The target is a WXG100 family type VII secretion target from Mycobacteroides, one of a group of small helical proteins exported by bacteria. Its site is mostly helical and rich in acidic residues, with a few nonpolar side chains among them.

Target sequence: MKYRLSKGDLALLGDIRGATETLTSRVEDMQAGWDGATERWQESERGLAVQEWLTQLEDQLREISDLTEEIENAEPEST

The starting design, a 72-residue minibinder: SEEEEVKKLVDNWARRVKARVRRGQKVDDKIIDKFARNLKAFLKYLGIELDENVEELVKEFEEDMKEFIKQQ

Computed backbone of the complex, before any changes:
């Protein structure tokens, strides 16, 4: 058994990155919609809940991107 | 920390202002004032008290963004 990520494994990580970028773009579009809404709606209970959800999604997608990069660059420690 | 969370949100809101400018959308001082009010409302919603430190971070955001749009 060789203990390293194969070319196929790295291609799967590329697929994750691509899907993450697509979802990030979708969240950015929804955020632009929120930014352009009326101030009254933005500050309503519903508007604030949507903003919280968008903020959480953006943070989570950014974390996925960071973890994907970390996995791609990781190696077993040498002794 | 709560201060680090506020700084992250300020950075997020700054990126949104800059994105509007990059998309060719109109951004003036009035729109930046609106963003600052919305940010404060959002901070309150999250349970973050608008003490002197937080108010200063939001004021810094307003000043920085108004300076940014002058250079466009």
């Amino acid at each position: 058994m060789k203990y390293r990520l194969s070319k196929g494994d790295l291609a799967l990580l590329g697929d994750i990155r691509g899907a993450t970028e697509t979802l990030t773009s979708r969240v950015e579009d929804m955020q632009a919609g929120w930014d352009g809404a009326t101030e009254r709606w933005q500050e309503s209970e519903r508007g604030l809940a949507v903003q919280e959800w968008l903020t959480q999604l953006e943070d989570q997608l950014r974390e996925i991107s960071d973890l994907t990069e970390e996995i791609e660059n990781a190696e077993p420690e040498s002794t | 920390s709560e201060e680090e969370e506020v700084k992250k949100l300020v950075d997020n809101w700054a990126r949104r202002v800059k994105a509007r400018v990059r998309r060719g959308q109109k951004v003036d001082d009035k729109i930046i004032d609106k963003f600052a009010r919305n940010l404060k409302a959002f901070l309150k919603y999250l349970g973050i008290e608008l003490d002197e430190n937080v108010e200063e971070l939001v004021k810094e955001f307003e000043e920085d963004m108004k300076e940014f749009i002058k250079q466009q």

Every structure and binding effect described here was computed, not measured.

At the start, the binder's first helix paired Arg15, Arg16 and Arg23 with target Glu58, Asp35 and Asp29, respectively. Its second helix laid Phe42 and Tyr45 against target Leu48 and Glu52. Each round made substitutions in the best design so far, called the reference.

## Round 1: p.Leu9Ile and p.Phe42Trp

It would seem that p.Leu9Ile with p.Phe42Trp left predicted affinity far lower. Binder Leu9 had only grazed target Thr55, while Phe42 had rested against target Leu48, Gln51 and Glu52. The variant could not be placed reliably on the target. Tryptophan may have been too bulky, or the branched isoleucine may have disturbed its helix. The starting design remained the reference.

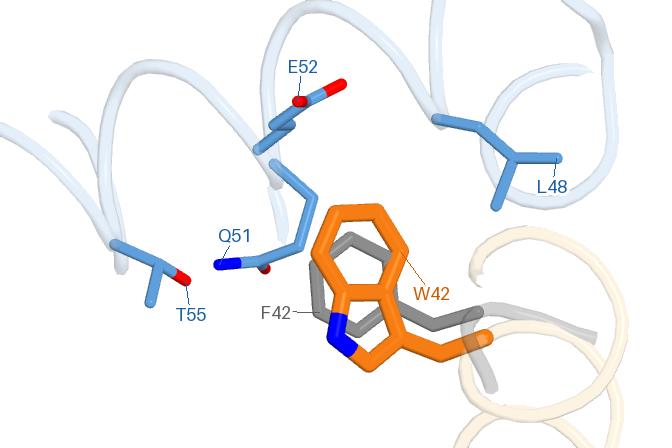
The p.Phe42Trp substitution, with the old side chain in gray, the new in orange, and target Leu48, Gln51, Glu52 and Thr55 in blue. These views use one predicted model apiece and draw its polar contacts as dashes; a bond that most other predictions lack is treated as absent in the text.

## Round 2: p.Asn12Glu and p.Arg20Trp

The variant with p.Asn12Glu and p.Arg20Trp gave a predicted affinity gain and became the reference. On the first helix, Arg20 had hardly reached target Asp35 and Gly36, whereas tryptophan lay against both and against Ala32. A broad ring plausibly suited the surface left open by alanine and glycine.

Binder position 12 traded a hydrogen bond to target Glu58 for a negative charge near Glu58 and Asp59, although binder Lys8 gained a salt bridge to the latter. Neither substitution was tested alone.

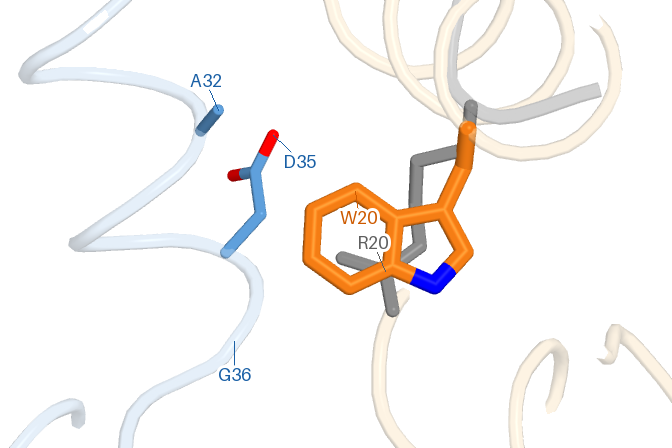
The p.Arg20Trp substitution beside target Ala32, Asp35 and Gly36.

## Round 3: p.Trp20Tyr and p.Phe35Lys

Once p.Trp20Tyr and p.Phe35Lys were in the sequence, predicted affinity was far lower. Tyrosine hydrogen-bonded to target Asp35 but no longer covered Ala32 and Gly36. On the second helix, binder Lys35 scarcely reached that aspartate, which phenylalanine had leaned on. Binder Arg16 also lost its hydrogen bond to target Gln51. The variant was dropped.

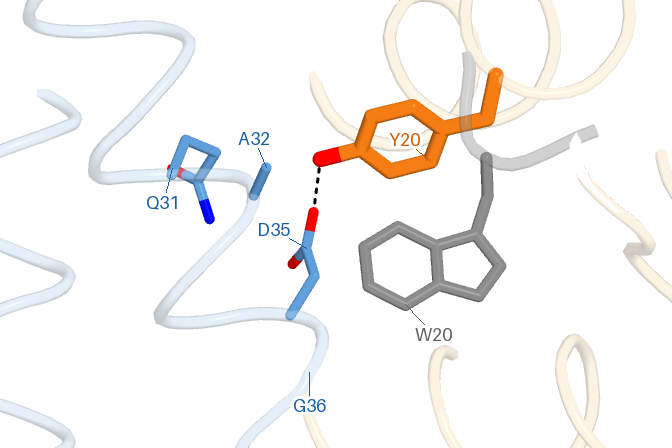
The p.Trp20Tyr substitution with target Gln31, Ala32, Asp35 and Gly36.

## Round 4: p.Glu12Asn, p.Arg16His and p.Trp20Tyr

Versus the reference, the variant with p.Glu12Asn, p.Arg16His and p.Trp20Tyr was predicted to be much the weaker binder, and was set aside. Binder Asn12 recovered its hydrogen bond to target Glu58. His16 hydrogen-bonded to target Gln31 but lacked arginine's links to Asp35 and Gln51. Of tryptophan's target contacts, Tyr20 kept only Asp35. Leaving that aspartate covered but without its salt bridge may have been costly.

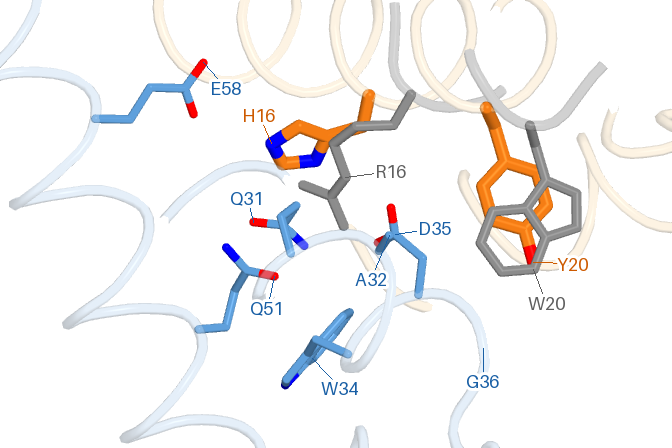
The p.Arg16His and p.Trp20Tyr substitutions near target Gln31, Asp35, Gln51 and Glu58.

## Round 5: p.Glu12Asn, p.Trp20Tyr and p.Asn53Asp

Together, p.Glu12Asn, p.Trp20Tyr and p.Asn53Asp rendered the design far less potent in modelled binding, so the reference stood. Binder Asn12 again hydrogen-bonded to target Glu58, but Tyr20 found no lasting contact, and binder Trp13 came away from target Trp34. Position 53, on the binder's third helix, had no stable target partner before or after. Lost aromatic packing was a plausible cause.

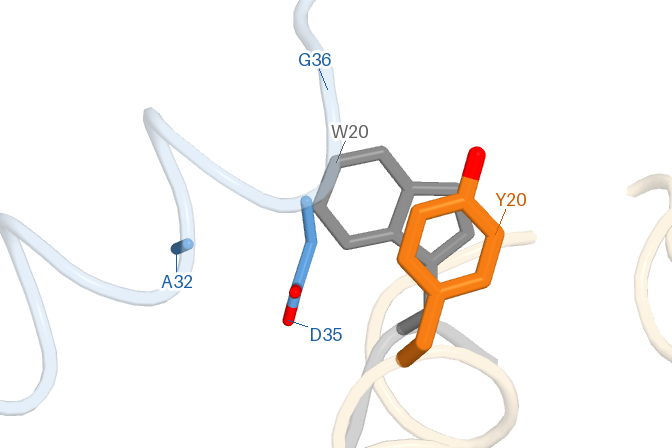
The p.Trp20Tyr substitution with target Ala32, Asp35 and Gly36.

## Round 6: p.Arg16His and p.Asn53Asp

The pair p.Arg16His and p.Asn53Asp was strongly unfavorable for predicted binding and was not kept. Binder Arg16 had engaged target Gln31, Asp35 and Gln51, while Asn53 had held no steady contact. No dependable binding arrangement emerged, so the new contacts could not be read. Both substitutions shifted the binder's charge in the negative direction, perhaps a drawback against an acidic site.

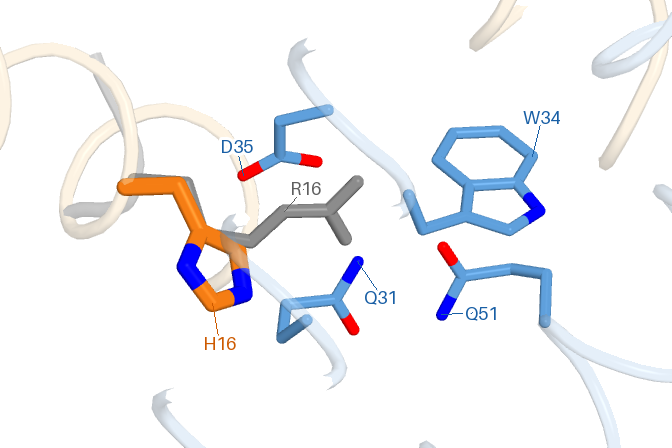
The p.Arg16His substitution, with the variant laid onto the earlier design's pose, near target Gln31, Trp34, Asp35 and Gln51.

## Round 7: p.Arg16His, p.Trp20Tyr and p.Phe35Lys

It would seem that p.Arg16His, p.Trp20Tyr and p.Phe35Lys together left predicted affinity higher, and this variant became the reference. Binder His16 hydrogen-bonded to target Gln31. Tyr20 lay against target Ala32 and Asp35 and hydrogen-bonded to the aspartate, which now also formed a salt bridge with binder Lys35.

Only p.Arg16His separated this variant from that of round 3, so histidine made the difference in this background, despite its poor showing in rounds 4 and 6. One reading is that target Asp35 had room for a single positive partner, and removing the arginine let the lysine take over.

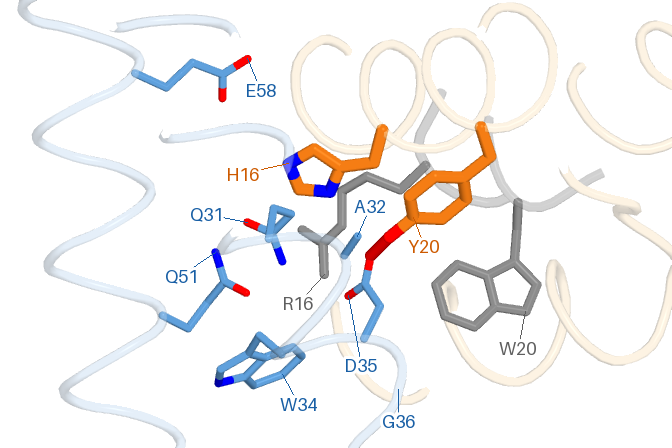
The p.Arg16His and p.Trp20Tyr substitutions near target Gln31, Ala32, Trp34 and Asp35.

## Round 8: p.Leu9Lys and p.Tyr20Phe

The variant with p.Leu9Lys and p.Tyr20Phe gave a large predicted affinity loss and was discarded. Its position on the target was uncertain. Phenylalanine lacked the hydroxyl with which Tyr20 had bonded to target Asp35. Binder Leu9 had only brushed target Thr55, but a charge there could have unsettled the binder's own fold.

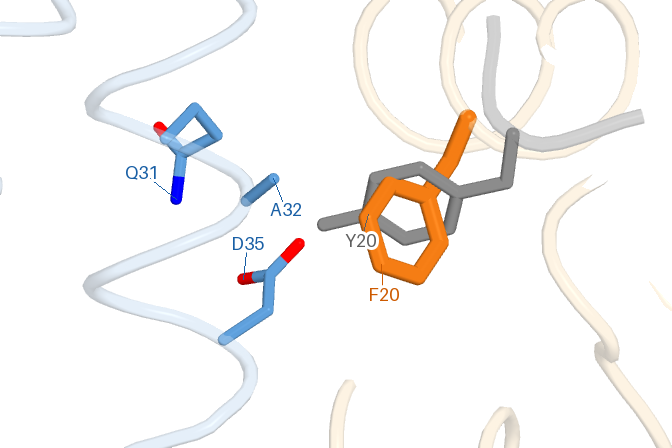
The p.Tyr20Phe substitution with target Gln31, Ala32 and Asp35.

## Round 9: p.Leu9Asn and p.Tyr20Arg

With p.Leu9Asn and p.Tyr20Arg in the sequence, computed affinity was much lower, and the reference stayed. Binder Asn9 skimmed target Thr55, as leucine had. Arg20 leaned on target Asp35 without a salt bridge, giving up tyrosine's hydrogen bond and its contact with target Ala32. Binder Arg15 also lost its salt bridge to target Glu58. Placing a positive charge near an acid did not guarantee a pairing.

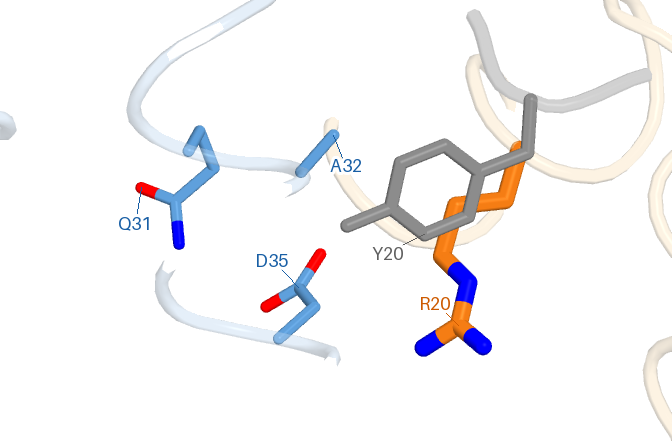
The p.Tyr20Arg substitution beside target Gln31, Ala32 and Asp35.

## Round 10: p.Glu12Asn and p.Ala19Val

Versus the reference, the variant with p.Glu12Asn and p.Ala19Val was predicted to be the stronger binder, and both substitutions were carried forward. Binder Glu12 had hydrogen-bonded to target Thr55 but sat near the like charge of Glu58. Neutral asparagine still touched target Glu58 and hydrogen-bonded to Asp59.

Further along the first helix, Val19 settled against target Glu28, which alanine had scarcely reached. Reduced repulsion and a closer fit may both have contributed.

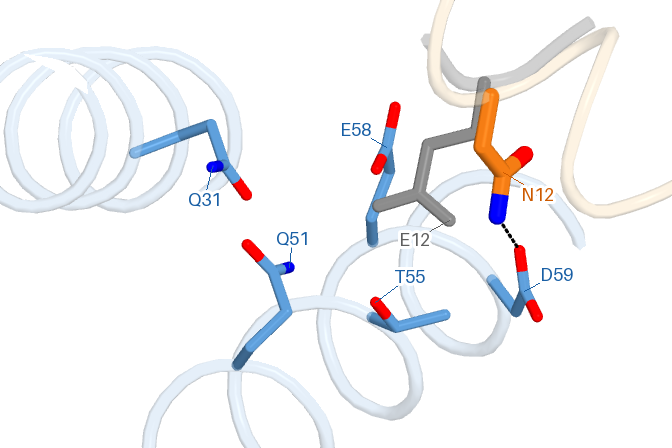
The p.Glu12Asn substitution with target Gln31, Gln51, Thr55, Glu58 and Asp59.

## Round 11: p.His16Leu, p.Val19Arg and p.Arg37His

Combining p.His16Leu, p.Val19Arg and p.Arg37His rendered the design far less potent in predicted binding, and none was kept. In the reference, binder His16 had touched target Gln31 and hydrogen-bonded to Glu58, Val19 had met target Glu28, and Arg37 had paired with target Glu39. Leucine's side chain cannot hydrogen-bond and histidine is mostly uncharged, but without a trustworthy model of the complex the cause stayed open.

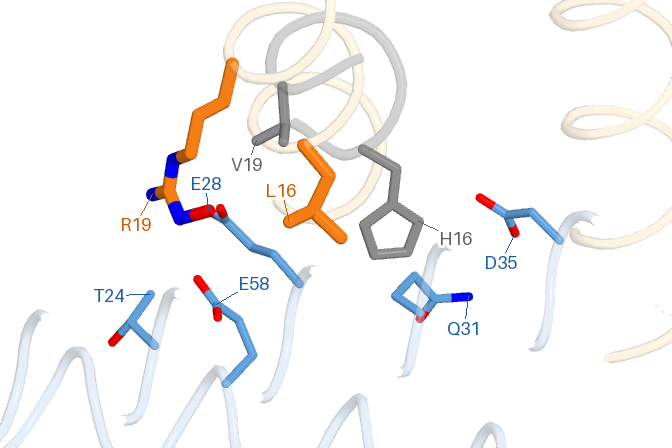
The p.His16Leu and p.Val19Arg substitutions near target Glu28, Gln31, Asp35 and Glu58.

## Round 12: p.Arg37Ala, p.Phe42Ser and p.Tyr45Phe

The set of p.Arg37Ala, p.Phe42Ser and p.Tyr45Phe was highly unfavorable for modelled binding and was dropped. All three lay on the binder's second helix. Ala37 lost the salt bridge to target Glu39. Ser42 only grazed target Leu48 and Gln51, where phenylalanine had covered both along with Glu52 and Thr55. Binder Phe45 stayed on target Leu48 but could not hydrogen-bond to Glu52. Any of these losses could have mattered.

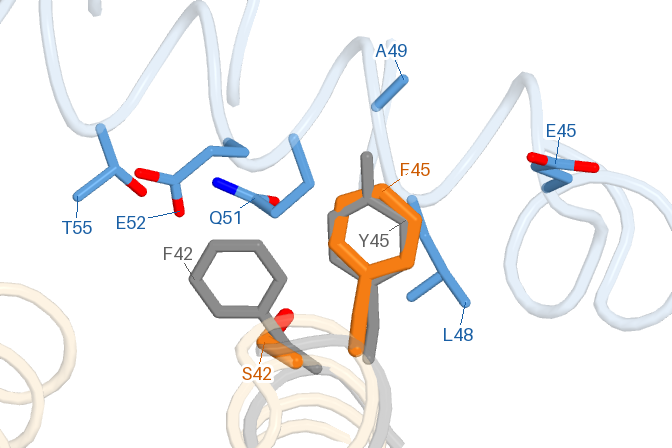
The p.Tyr45Phe and p.Phe42Ser substitutions with target Leu48, Ala49, Gln51, Glu52 and Thr55.

## Round 13: p.Glu2Asn and p.Glu55Leu

It would seem that p.Glu2Asn and p.Glu55Leu left predicted affinity about where it was. Binder position 2, on the first helix, and position 55, on the third, made no lasting target contact before or after, which probably explained their tolerance. The reference did not change.

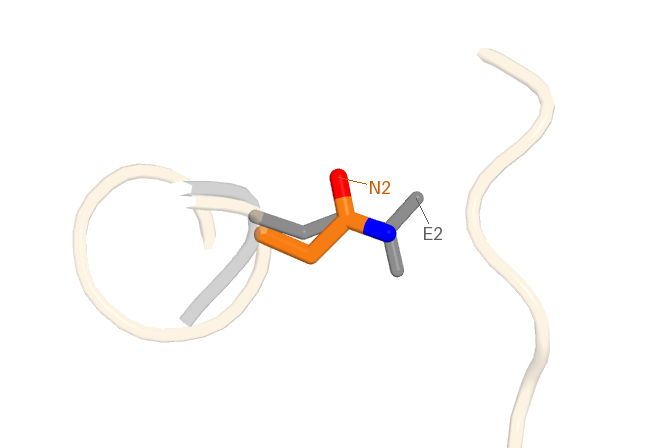
The p.Glu2Asn substitution, with no target residue close enough to draw.

## Round 14: p.Ile31Ser and p.Asp64Glu

The variant with p.Ile31Ser and p.Asp64Glu gave a large predicted affinity loss and was set aside. Neither binder position, on the second and third helices respectively, held a target contact in either form, so direct contacts did not explain the result. Elsewhere, binder Tyr20, Arg22 and Lys35 lost interactions with target Gln31, Glu28 and Asp35, respectively. A small polar serine may have weakened the internal packing that positioned them.

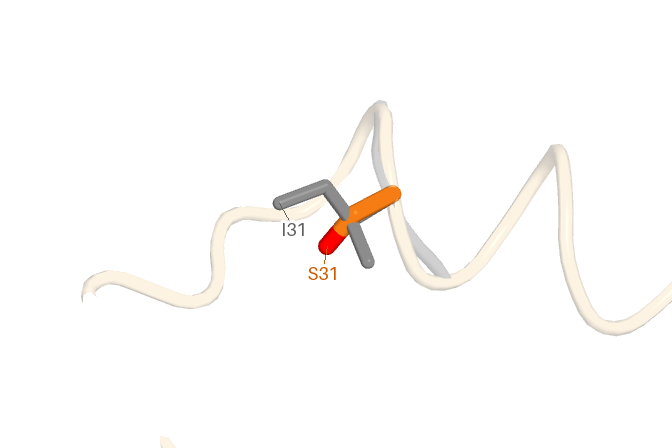
The p.Ile31Ser substitution, with no target residue near enough to show.

## Round 15: p.Lys8Glu and p.Tyr20Phe

Once p.Lys8Glu and p.Tyr20Phe were in place, expected affinity was far lower, and the reference stood. Binder Lys8 had formed a salt bridge with target Asp59, and Tyr20 had hydrogen-bonded to target Asp35 and the backbone of Gln31. The variant found no convincing placement. The reversed charge and the missing hydroxyl were both plausible causes.

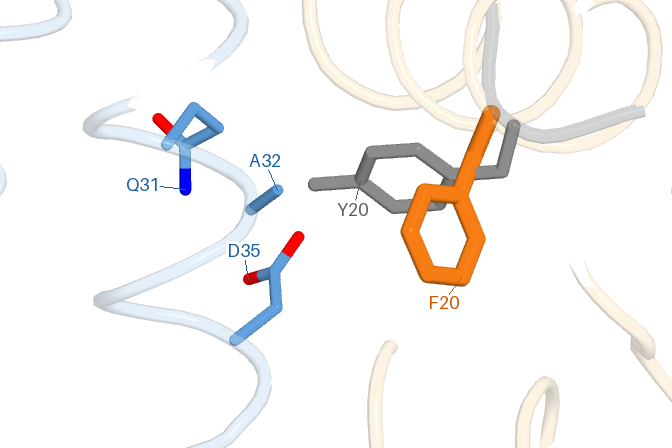
The p.Tyr20Phe substitution, with the variant laid onto the earlier design's pose, near target Gln31, Ala32 and Asp35.

## Round 16: p.Lys8Arg, p.His16Asn and p.Tyr45Phe

Versus the reference, the variant with p.Lys8Arg, p.His16Asn and p.Tyr45Phe was predicted to be the weaker binder and was not adopted. Binder Arg8 preserved the salt bridge to target Asp59. Asn16 hardly reached target Gln31 and lacked histidine's hydrogen bond to Glu58. Binder Phe45 rested on target Leu48, Ala49 and Glu52 but lost the hydrogen bond to the glutamate. Keeping the charge and the ring may have limited the damage.

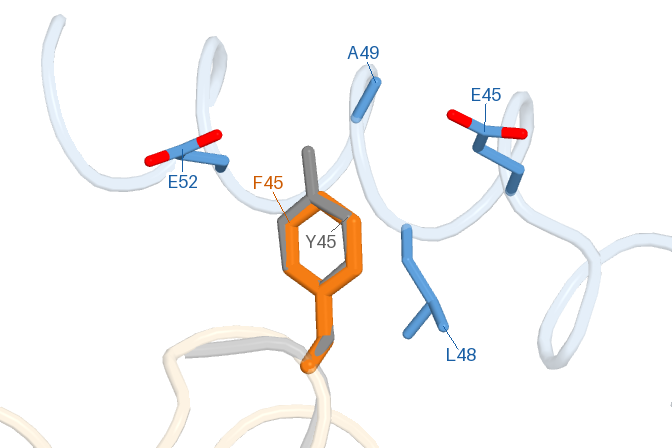
The p.Tyr45Phe substitution beside target Glu45, Leu48, Ala49 and Glu52.

## Round 17: p.Arg15Leu, p.Lys35Arg and p.Phe42Gln

Together, p.Arg15Leu, p.Lys35Arg and p.Phe42Gln rendered the design much less potent in computed binding, leaving the reference in place. Binder Leu15 removed a like charge near target Arg62 but forfeited the salt bridge to Glu58. Binder Arg35 hydrogen-bonded to the backbone of target Asp35 instead of pairing with its charge. Binder Gln42 hydrogen-bonded to target Glu52 and Thr55, possibly a poor exchange for phenylalanine's broad packing.

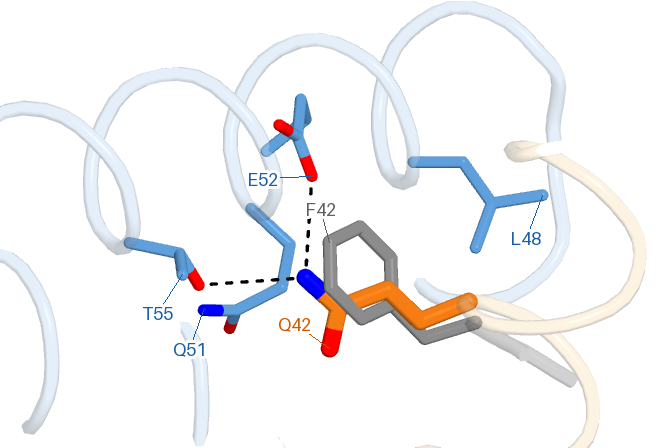
The p.Phe42Gln substitution with target Leu48, Gln51, Glu52 and Thr55.

## What this target wants

The best design came from round 10 and was predicted to bind far better than the start, with a confidently modelled interface. It carried p.Arg16His, p.Ala19Val, p.Arg20Tyr and p.Phe35Lys, position 12 having returned to asparagine.

Its sequence: SEEEEVKKLVDNWARHVKVYVRRGQKVDDKIIDKKARNLKAFLKYLGIELDENVEELVKEFEEDMKEFIKQQ

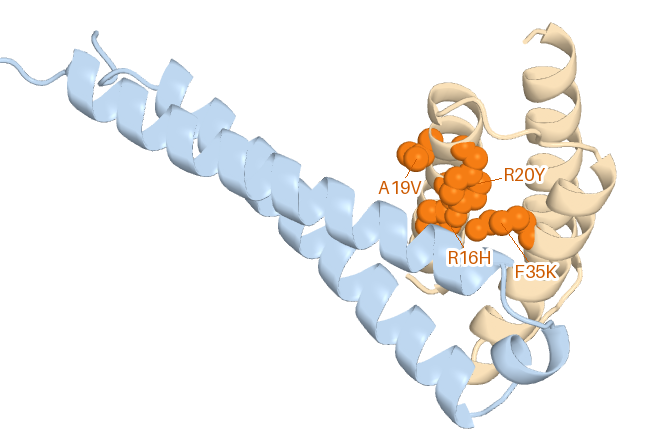
The whole final complex, with the target in pale blue, the binder in pale orange, and side chains that differ from the start as orange spheres.

The predictions favored a cooperating group around target Gln31, Ala32 and Asp35: histidine at binder position 16, tyrosine's ring and hydroxyl at 20, and lysine's charge at 35. These are best treated as a set, since partial versions fared badly. Around target Leu48 and Glu52, the favored designs kept aromatic rings, with phenylalanine at binder position 42 and a hydrogen-bonding tyrosine at 45.

Around these patches, the predictions favored positive side chains that reached an acid. Binder Lys8 met target Asp59, Arg15 met Glu58, Arg22 and Arg23 met Glu28, and Arg37 met Glu39. The best design also had a neutral asparagine at binder position 12 and a compact valine at 19.

The predictions argued against removing those salt bridges, stripping the hydroxyl from either tyrosine, or replacing binder Phe42. They also suggested caution with binder Leu9 and Ile31, which may support the fold despite having little or no target contact. Because substitutions always came in groups, most of these single-position preferences remain inferences.